# Designing a minibinder against a STAS/SEC14 domain

The target is a STAS/SEC14 domain-containing protein from a Verrucomicrobiota bacterium.

Target sequence: MSAILEQHPDRLLLLRLAGELKKSEFDAVQAEFVQKIAGSGPVKLLVLLENFTGWERSEAWGDTDFFFEHRNDFLKIAVVGNPSWGAQVLAFTGAGLRKGPVQMFPETGEAEARAWLAE

Starting binder: SEEEKKELKRRLKEAKDRIVEQLKKESKSEEDSSARRIAQKFLDNLATFFEGLLDLLEDDLDMKELDDKFKDEMREFRSFLFDFLSELQSSRSQ

All structures here are modeled, so read every binding effect as a prediction rather than a measurement.

## Helix 1 and the target's backbone

The first mutant is Q22→P/D67→E. Binder Q22 hydrogen-bonds to the backbone of target P83 and rests on G86 and A87, while binder D67 forms a salt bridge with target R71. The pair is worth a look because it impairs predicted binding. E67 keeps the bridge, but P22 loses steady contact, and binder E26 also lets go. Proline, lacking a backbone NH, may distort helix 1.

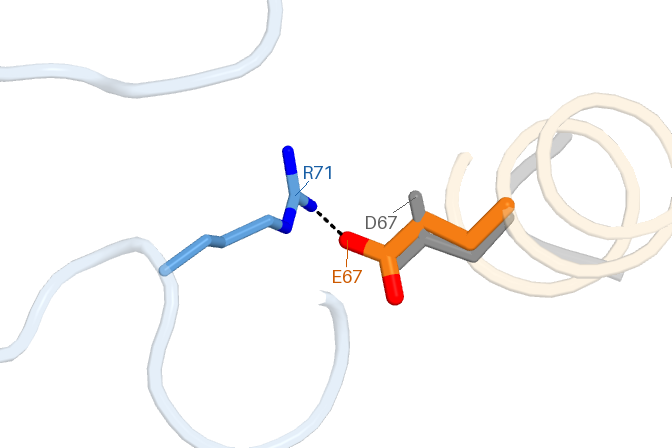
D67→E beside target R71, with the old side chain gray, the new one orange and target residues blue. In every panel, a dashed line is a polar contact in that particular model; the text follows the consensus of the predictions, so the two can differ.

Next comes R18→Q/R75→K. Binder R18 lies against target L90 and hydrogen-bonds to the V102 backbone; binder R75 grazes target G62 and T64. In our computational screen, the pair strengthens binding and becomes the current lead. Both positions keep their contacts, while binder I19 reaches target A91 and binder F42 reaches target A87. The helices may sit more snugly, though neither replacement can be credited alone.

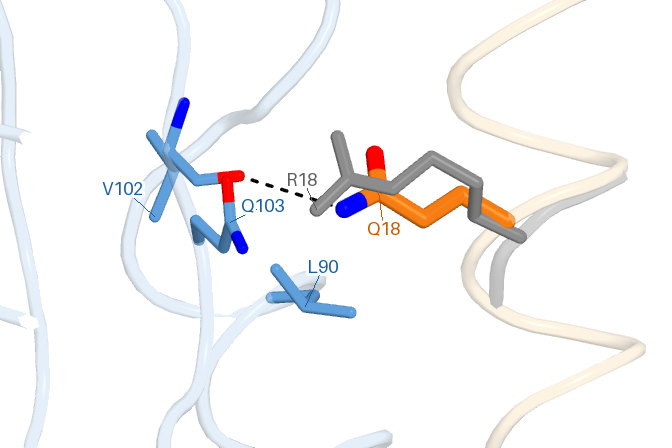
R18→Q with target L90, V102 and Q103.

R11→N shortens a binder side chain that hydrogen-bonds to the backbone of target G96 and R98 and leans on G96 and K99. Should the binder carry it, affinity is predicted to fall sharply. N11 merely touches target G96. Arginine's reach and hydrogen-bond donors probably suit this loop, and asparagine seems too short to substitute.

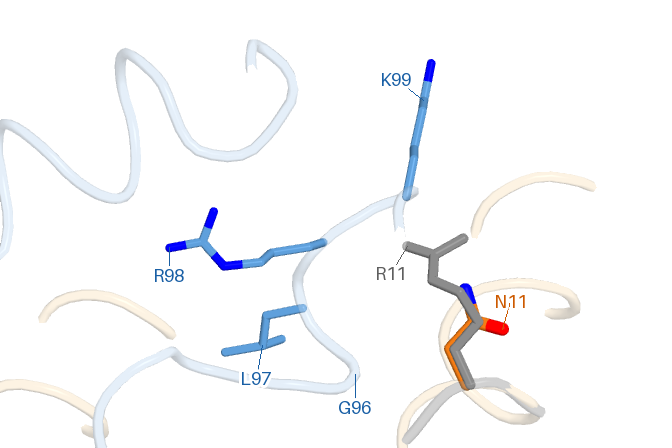
R11→N with target G96, L97, R98 and K99.

Q18→W/F70→L alters binder Q18, which meets target L90 and the V102 backbone, and binder F70, which lies on target F68 and L97. Put simply, the mutant is predicted to stick far less tightly. No reliable pose emerges, so contacts cannot explain why, but tryptophan may be too bulky for position 18.

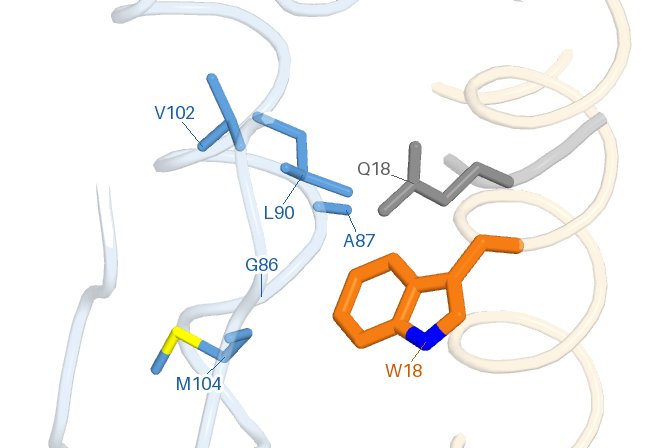
Q18→W with target G86, A87, L90, V102 and M104.

Q22→A/D67→E revisits binder Q22, now touching target L90 as well as P83, G86 and A87, and D67, the partner of target R71. All told, this mutant is expected to bind more weakly. A22 retains target G86 and A87 but loses L90 and the P83 hydrogen bond; E67 keeps its bridge and adds target F68. The lost contacts may matter in this lead, although the two effects are entangled.

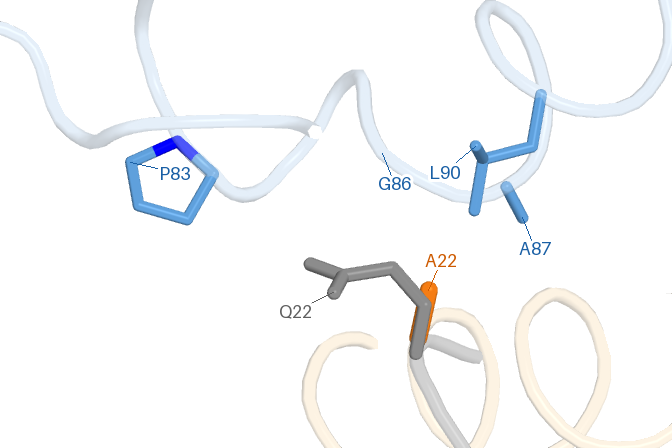
Q22→A with target P83, G86, A87 and L90.

## Helix 3 and the target's aromatic residues

In L8→F/F82→D/D83→N, binder F82 starts out nestled against target W55, W61 and F92. Binder L8 only brushes target G96 and L97, and binder D83 brushes target R57. In silico, affinity declines steeply relative to the current lead. The model cannot place the binder confidently. A likely cause is aspartate at 82, since burying a charge among aromatic rings is costly.

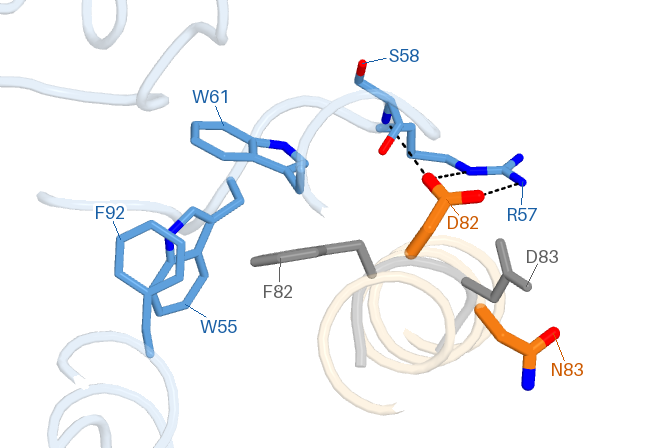
F82→D/D83→N with target W55, R57, S58, W61 and F92.

L46→M/R78→E/F82→H changes the same phenylalanine, along with binder L46, which skims target A91, and binder R78, which hydrogen-bonds to the backbone of target W61, D63 and F92. The mutant is instructive because predicted binding is severely impaired. Again there is no dependable pose. Histidine may be too polar for the aromatic patch, and glutamate may be repelled by backbone carbonyls.

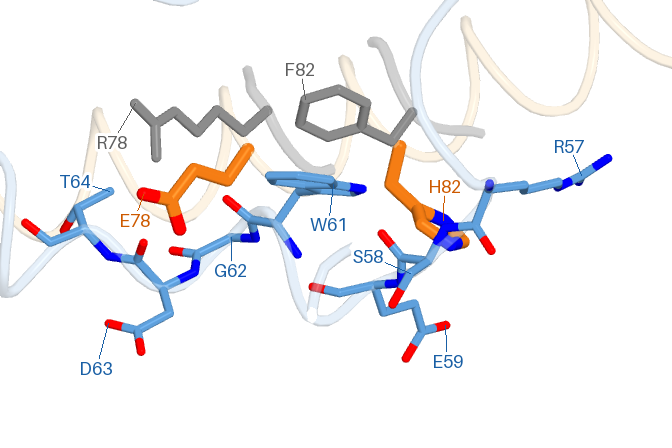
R78→E/F82→H, laid onto the earlier design's pose, with target R57, S58, E59 and W61 through T64.

M74→F/R78→I/L85→I involves binder M74, lying on target T64, F67 and F68, the backbone-binding R78, and binder L85, lying on target W55. Our screen predicts stronger binding, making this the current lead. F74 extends to target G94 and L97, and I85 adds target Q88, while I78 hardly touches anything. Broader nonpolar packing plausibly outweighs the lost hydrogen bonds, so arginine at 78 appears dispensable here.

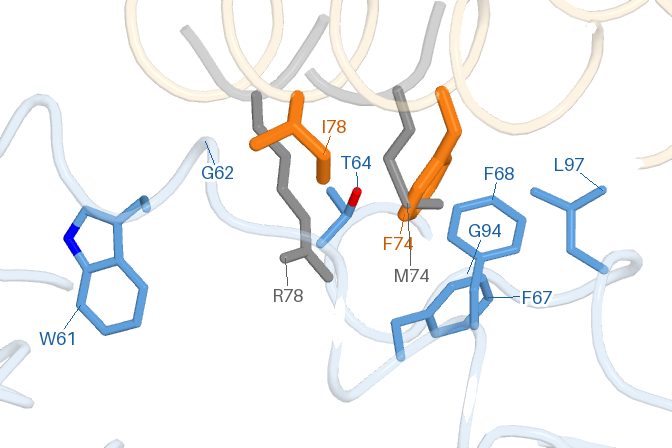
M74→F/R78→I with target W61, G62, T64, F67, F68, G94 and L97.

## Around target A87, A95 and L97

L12→Y/E26→L acts on binder L12, which covers target G96 and L97, and binder E26, which touches target S84 and hydrogen-bonds to the G86 and A87 backbone. With these replacements, affinity is expected to fall. Y12 keeps only target L97, L26 finds no steady partner, and binder A15 shifts from target A95 to G96. Tyrosine may displace helix 1, with nothing offsetting the lost hydrogen bonds.

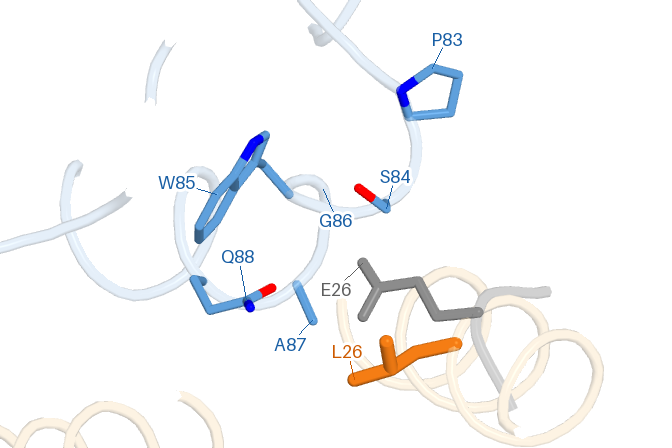
E26→L with target P83 through Q88.

I19→W/F84→A enlarges binder I19, which sits on target A87 and L90, and trims binder F84, which touches target Q88. Simply put, the modeled binder sticks much less tightly. A84 loses contact, while W19 spreads over target L90, A91, G94 and A95 and hydrogen-bonds to the A95 backbone. However, binder L12, A15 and F70 give up contacts, suggesting that the large ring pushes its neighbors aside.

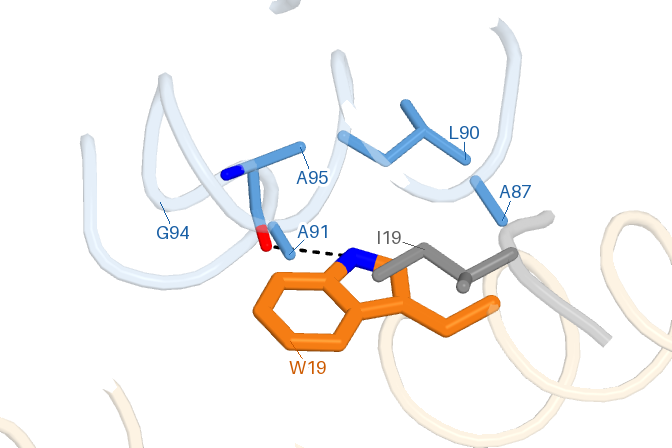
I19→W with target A87, L90, A91, G94 and A95.

Consider D67→E/F70→E, where binder D67 pairs with target R71 and binder F70 touches target L97. Overall, the mutant is predicted to bind about as well as the current lead. Both glutamates form salt bridges with target R71, and E70 lies along F68 and L97. Binder L12 loses its hold on the target loop, perhaps canceling any gain.

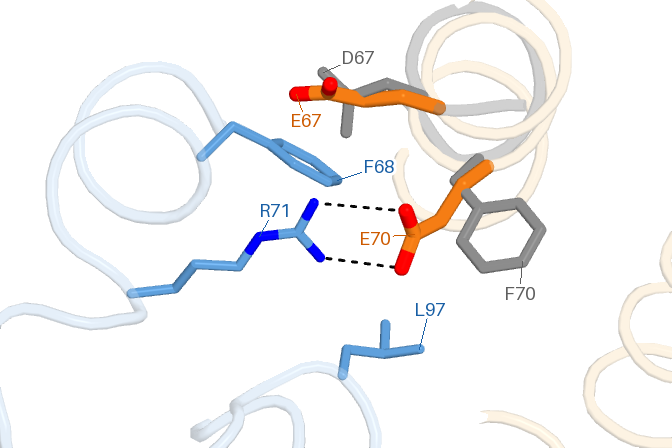
F70→E/D67→E with target F68, R71 and L97.

A15→L/Q18→R/R92→F combines binder A15, set against target A95, binder Q18, now just skimming target L90, V102 and Q103, and binder R92, which has no stable contact. Computed affinity drops far below that of the current lead. The pose is too uncertain to interpret. Since the starting binder accommodates R18, crowding by leucine at 15 is a reasonable suspect.

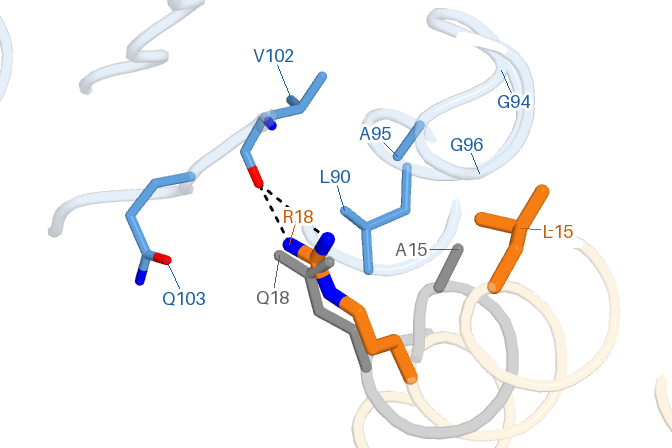
A15→L/Q18→R with target L90, G94, A95, G96, V102 and Q103.

F70→L/F84→A removes two binder rings, which touch target L97 and Q88 respectively. This mutant merits attention because predicted binding hardly moves. L70 still reaches target L97, while A84 makes no lasting contact. Neither ring seems essential, which points toward the tryptophans at 18 and 19 as the trouble in the earlier mutants carrying these replacements.

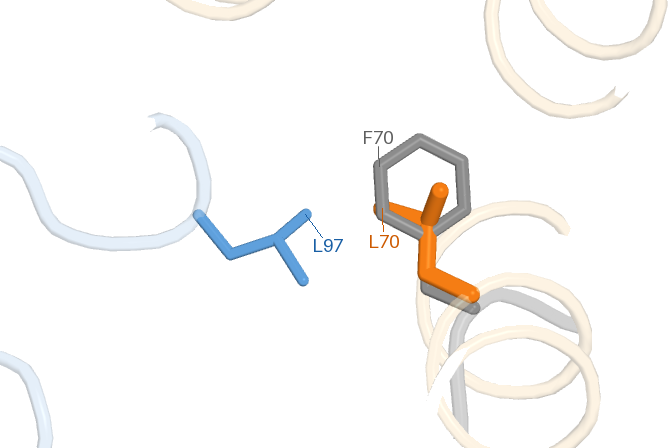
F70→L with target L97.

## The rim and the center of the interface

E26→A/S90→D removes binder E26's contact with target S84 and its hydrogen bonds to G86 and A87, and charges binder S90, which has no steady partner. The screen predicts stronger binding, and this mutant becomes the current lead. A26 sits clear of the target, D90 forms a salt bridge with target R57, and binder I19 regains target A91. The new charge pair may more than repay the lost hydrogen bonds.

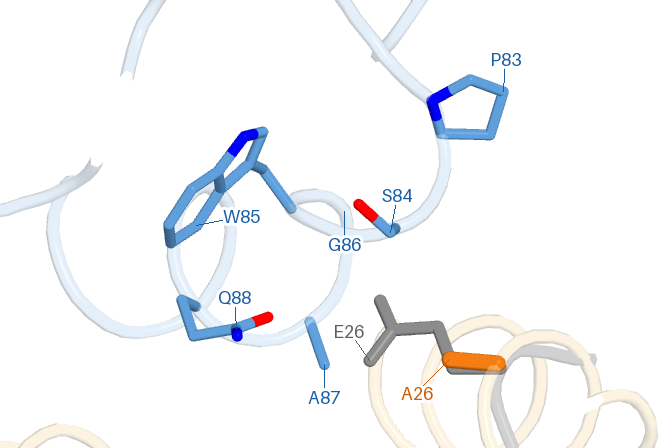
E26→A with target P83 through Q88.

I19→V/F42→H alters binder I19, seated on target A87, L90 and A91, and binder F42, which barely reaches target A91. Should the binder carry both, its predicted affinity falls steeply. V19 retains only target L90, and H42 makes no stable contact. Valine probably underfills this site, and histidine may also loosen the binder's own packing.

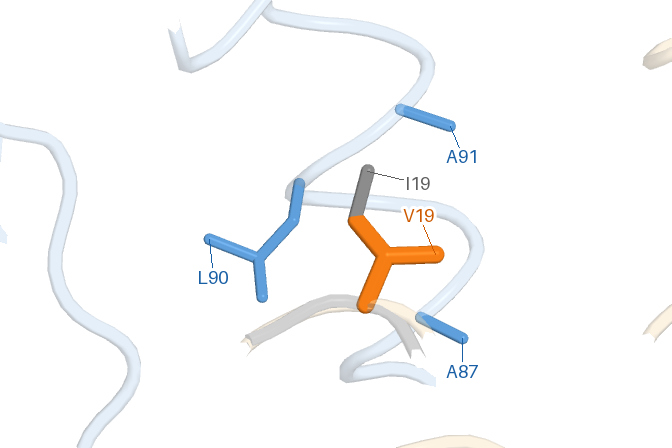
I19→V with target A87, L90 and A91.

I19→F/K75→L/Q89→Y tests that isoleucine again, together with binder K75, which grazes target G62 and T64, and binder Q89, which grazes target W55. In short, the mutant is expected to stick far less tightly. No trustworthy pose shows why. Still, both larger and smaller residues at 19 accompany heavy losses, suggesting a narrow size preference.

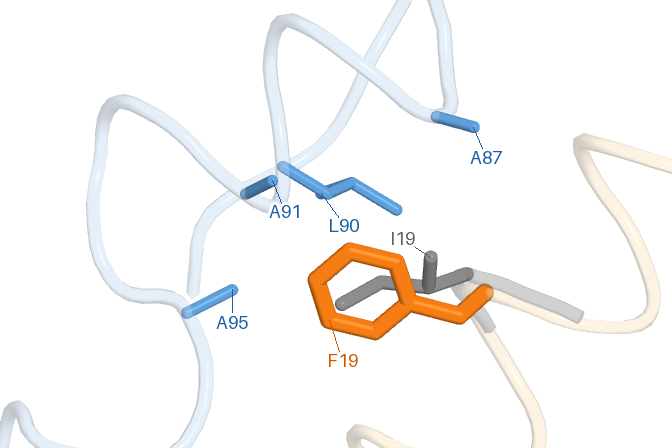
I19→F with target A87, L90, A91 and A95.

F70→M/F74→Y changes binder F70, on target L97, and binder F74, on target T64, F67, F68, G94 and L97. All told, modeled binding is essentially no different. Y74 preserves all those contacts, while M70 only brushes target L97. The ring at 74 probably does the work, with room for a hydroxyl.

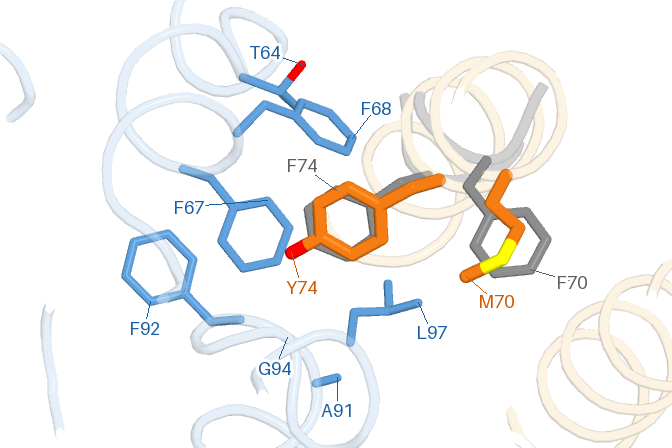
F74→Y/F70→M with target T64, F67, F68, A91, F92, G94 and L97.

Q22→A now appears alone, in a lead where binder Q22 touches target G86 and A87 but no longer bonds to P83. In silico, affinity improves, and the mutant becomes the current lead. A22 keeps both contacts, binder Q18 settles on target L90, and binder A26 meets target S84. Helix-favoring alanine may allow a closer approach. The earlier loss with Q22→A/D67→E could reflect the different background or the accompanying replacement.

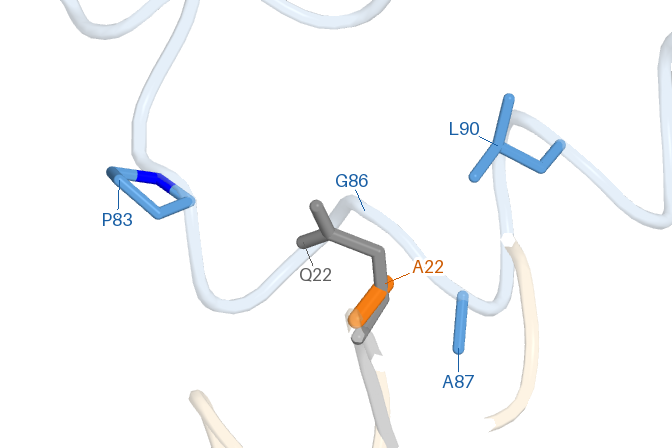
Q22→A with target P83, G86, A87 and L90.

R11→N/D67→E/L88→Y involves binder R11, which hydrogen-bonds to the target R98 backbone and touches K99, binder D67, paired with target R71, and binder L88, which skims target Q88. The combination is informative because it impairs predicted binding. E67 and Y88 behave like their predecessors, but N11 reaches only target G96. As with R11→N alone, losing the grip on the loop is the likely cause.

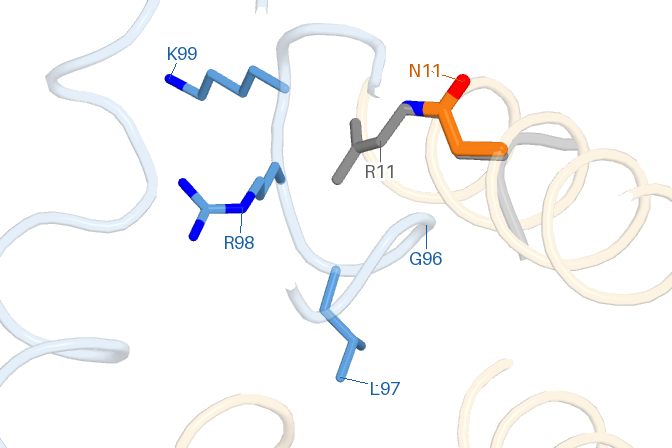
R11→N with target G96, L97, R98 and K99.

## What the target wants

The best design carries R18→Q/Q22→A/E26→A/M74→F/R75→K/R78→I/L85→I/S90→D. It has a confidently modeled interface and is predicted to bind far better than the starting binder.

Final binder: SEEEKKELKRRLKEAKDQIVEALKKASKSEEDSSARRIAQKFLDNLATFFEGLLDLLEDDLDMKELDDKFKDEFKEFISFLFDFISELQDSRSQ

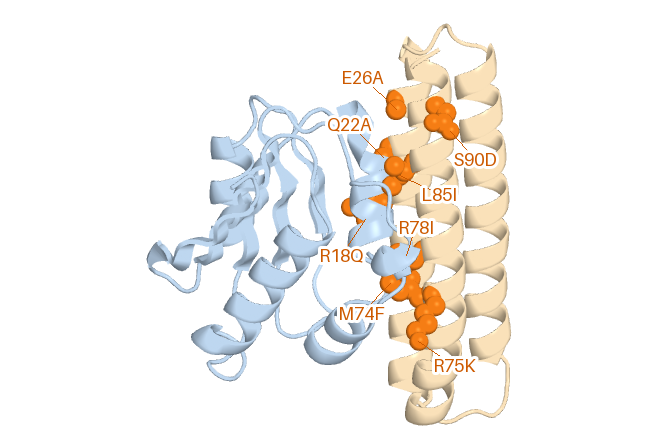
The final complex, with the target pale blue, the binder pale orange and side chains that differ from the start as orange spheres.

On binder helix 1, the predictions favor arginine at 11 to reach the target's R98 backbone, and isoleucine at 19 to fit target A87, L90 and A91. Small residues suit binder positions 15 and 22, which face target alanines and glycine, and glutamine suits 18, beside target L90 and V102.

On helix 3, they favor phenylalanine or tyrosine at 74, against target F67, F68 and L97, and phenylalanine at 82, against target W55, W61 and F92, with isoleucine at 85 alongside. Acidic residues at binder 67 and 90 complement target R71 and R57. Binder positions 70 and 84 appear tolerant.

The predictions argue against shortening binder R11, resizing I19, adding bulk at 15 or 18, placing proline at 22, or putting polar residues at 82. Apart from R11→N and Q22→A, these preferences are inferred from mutants with several replacements and are correspondingly less certain.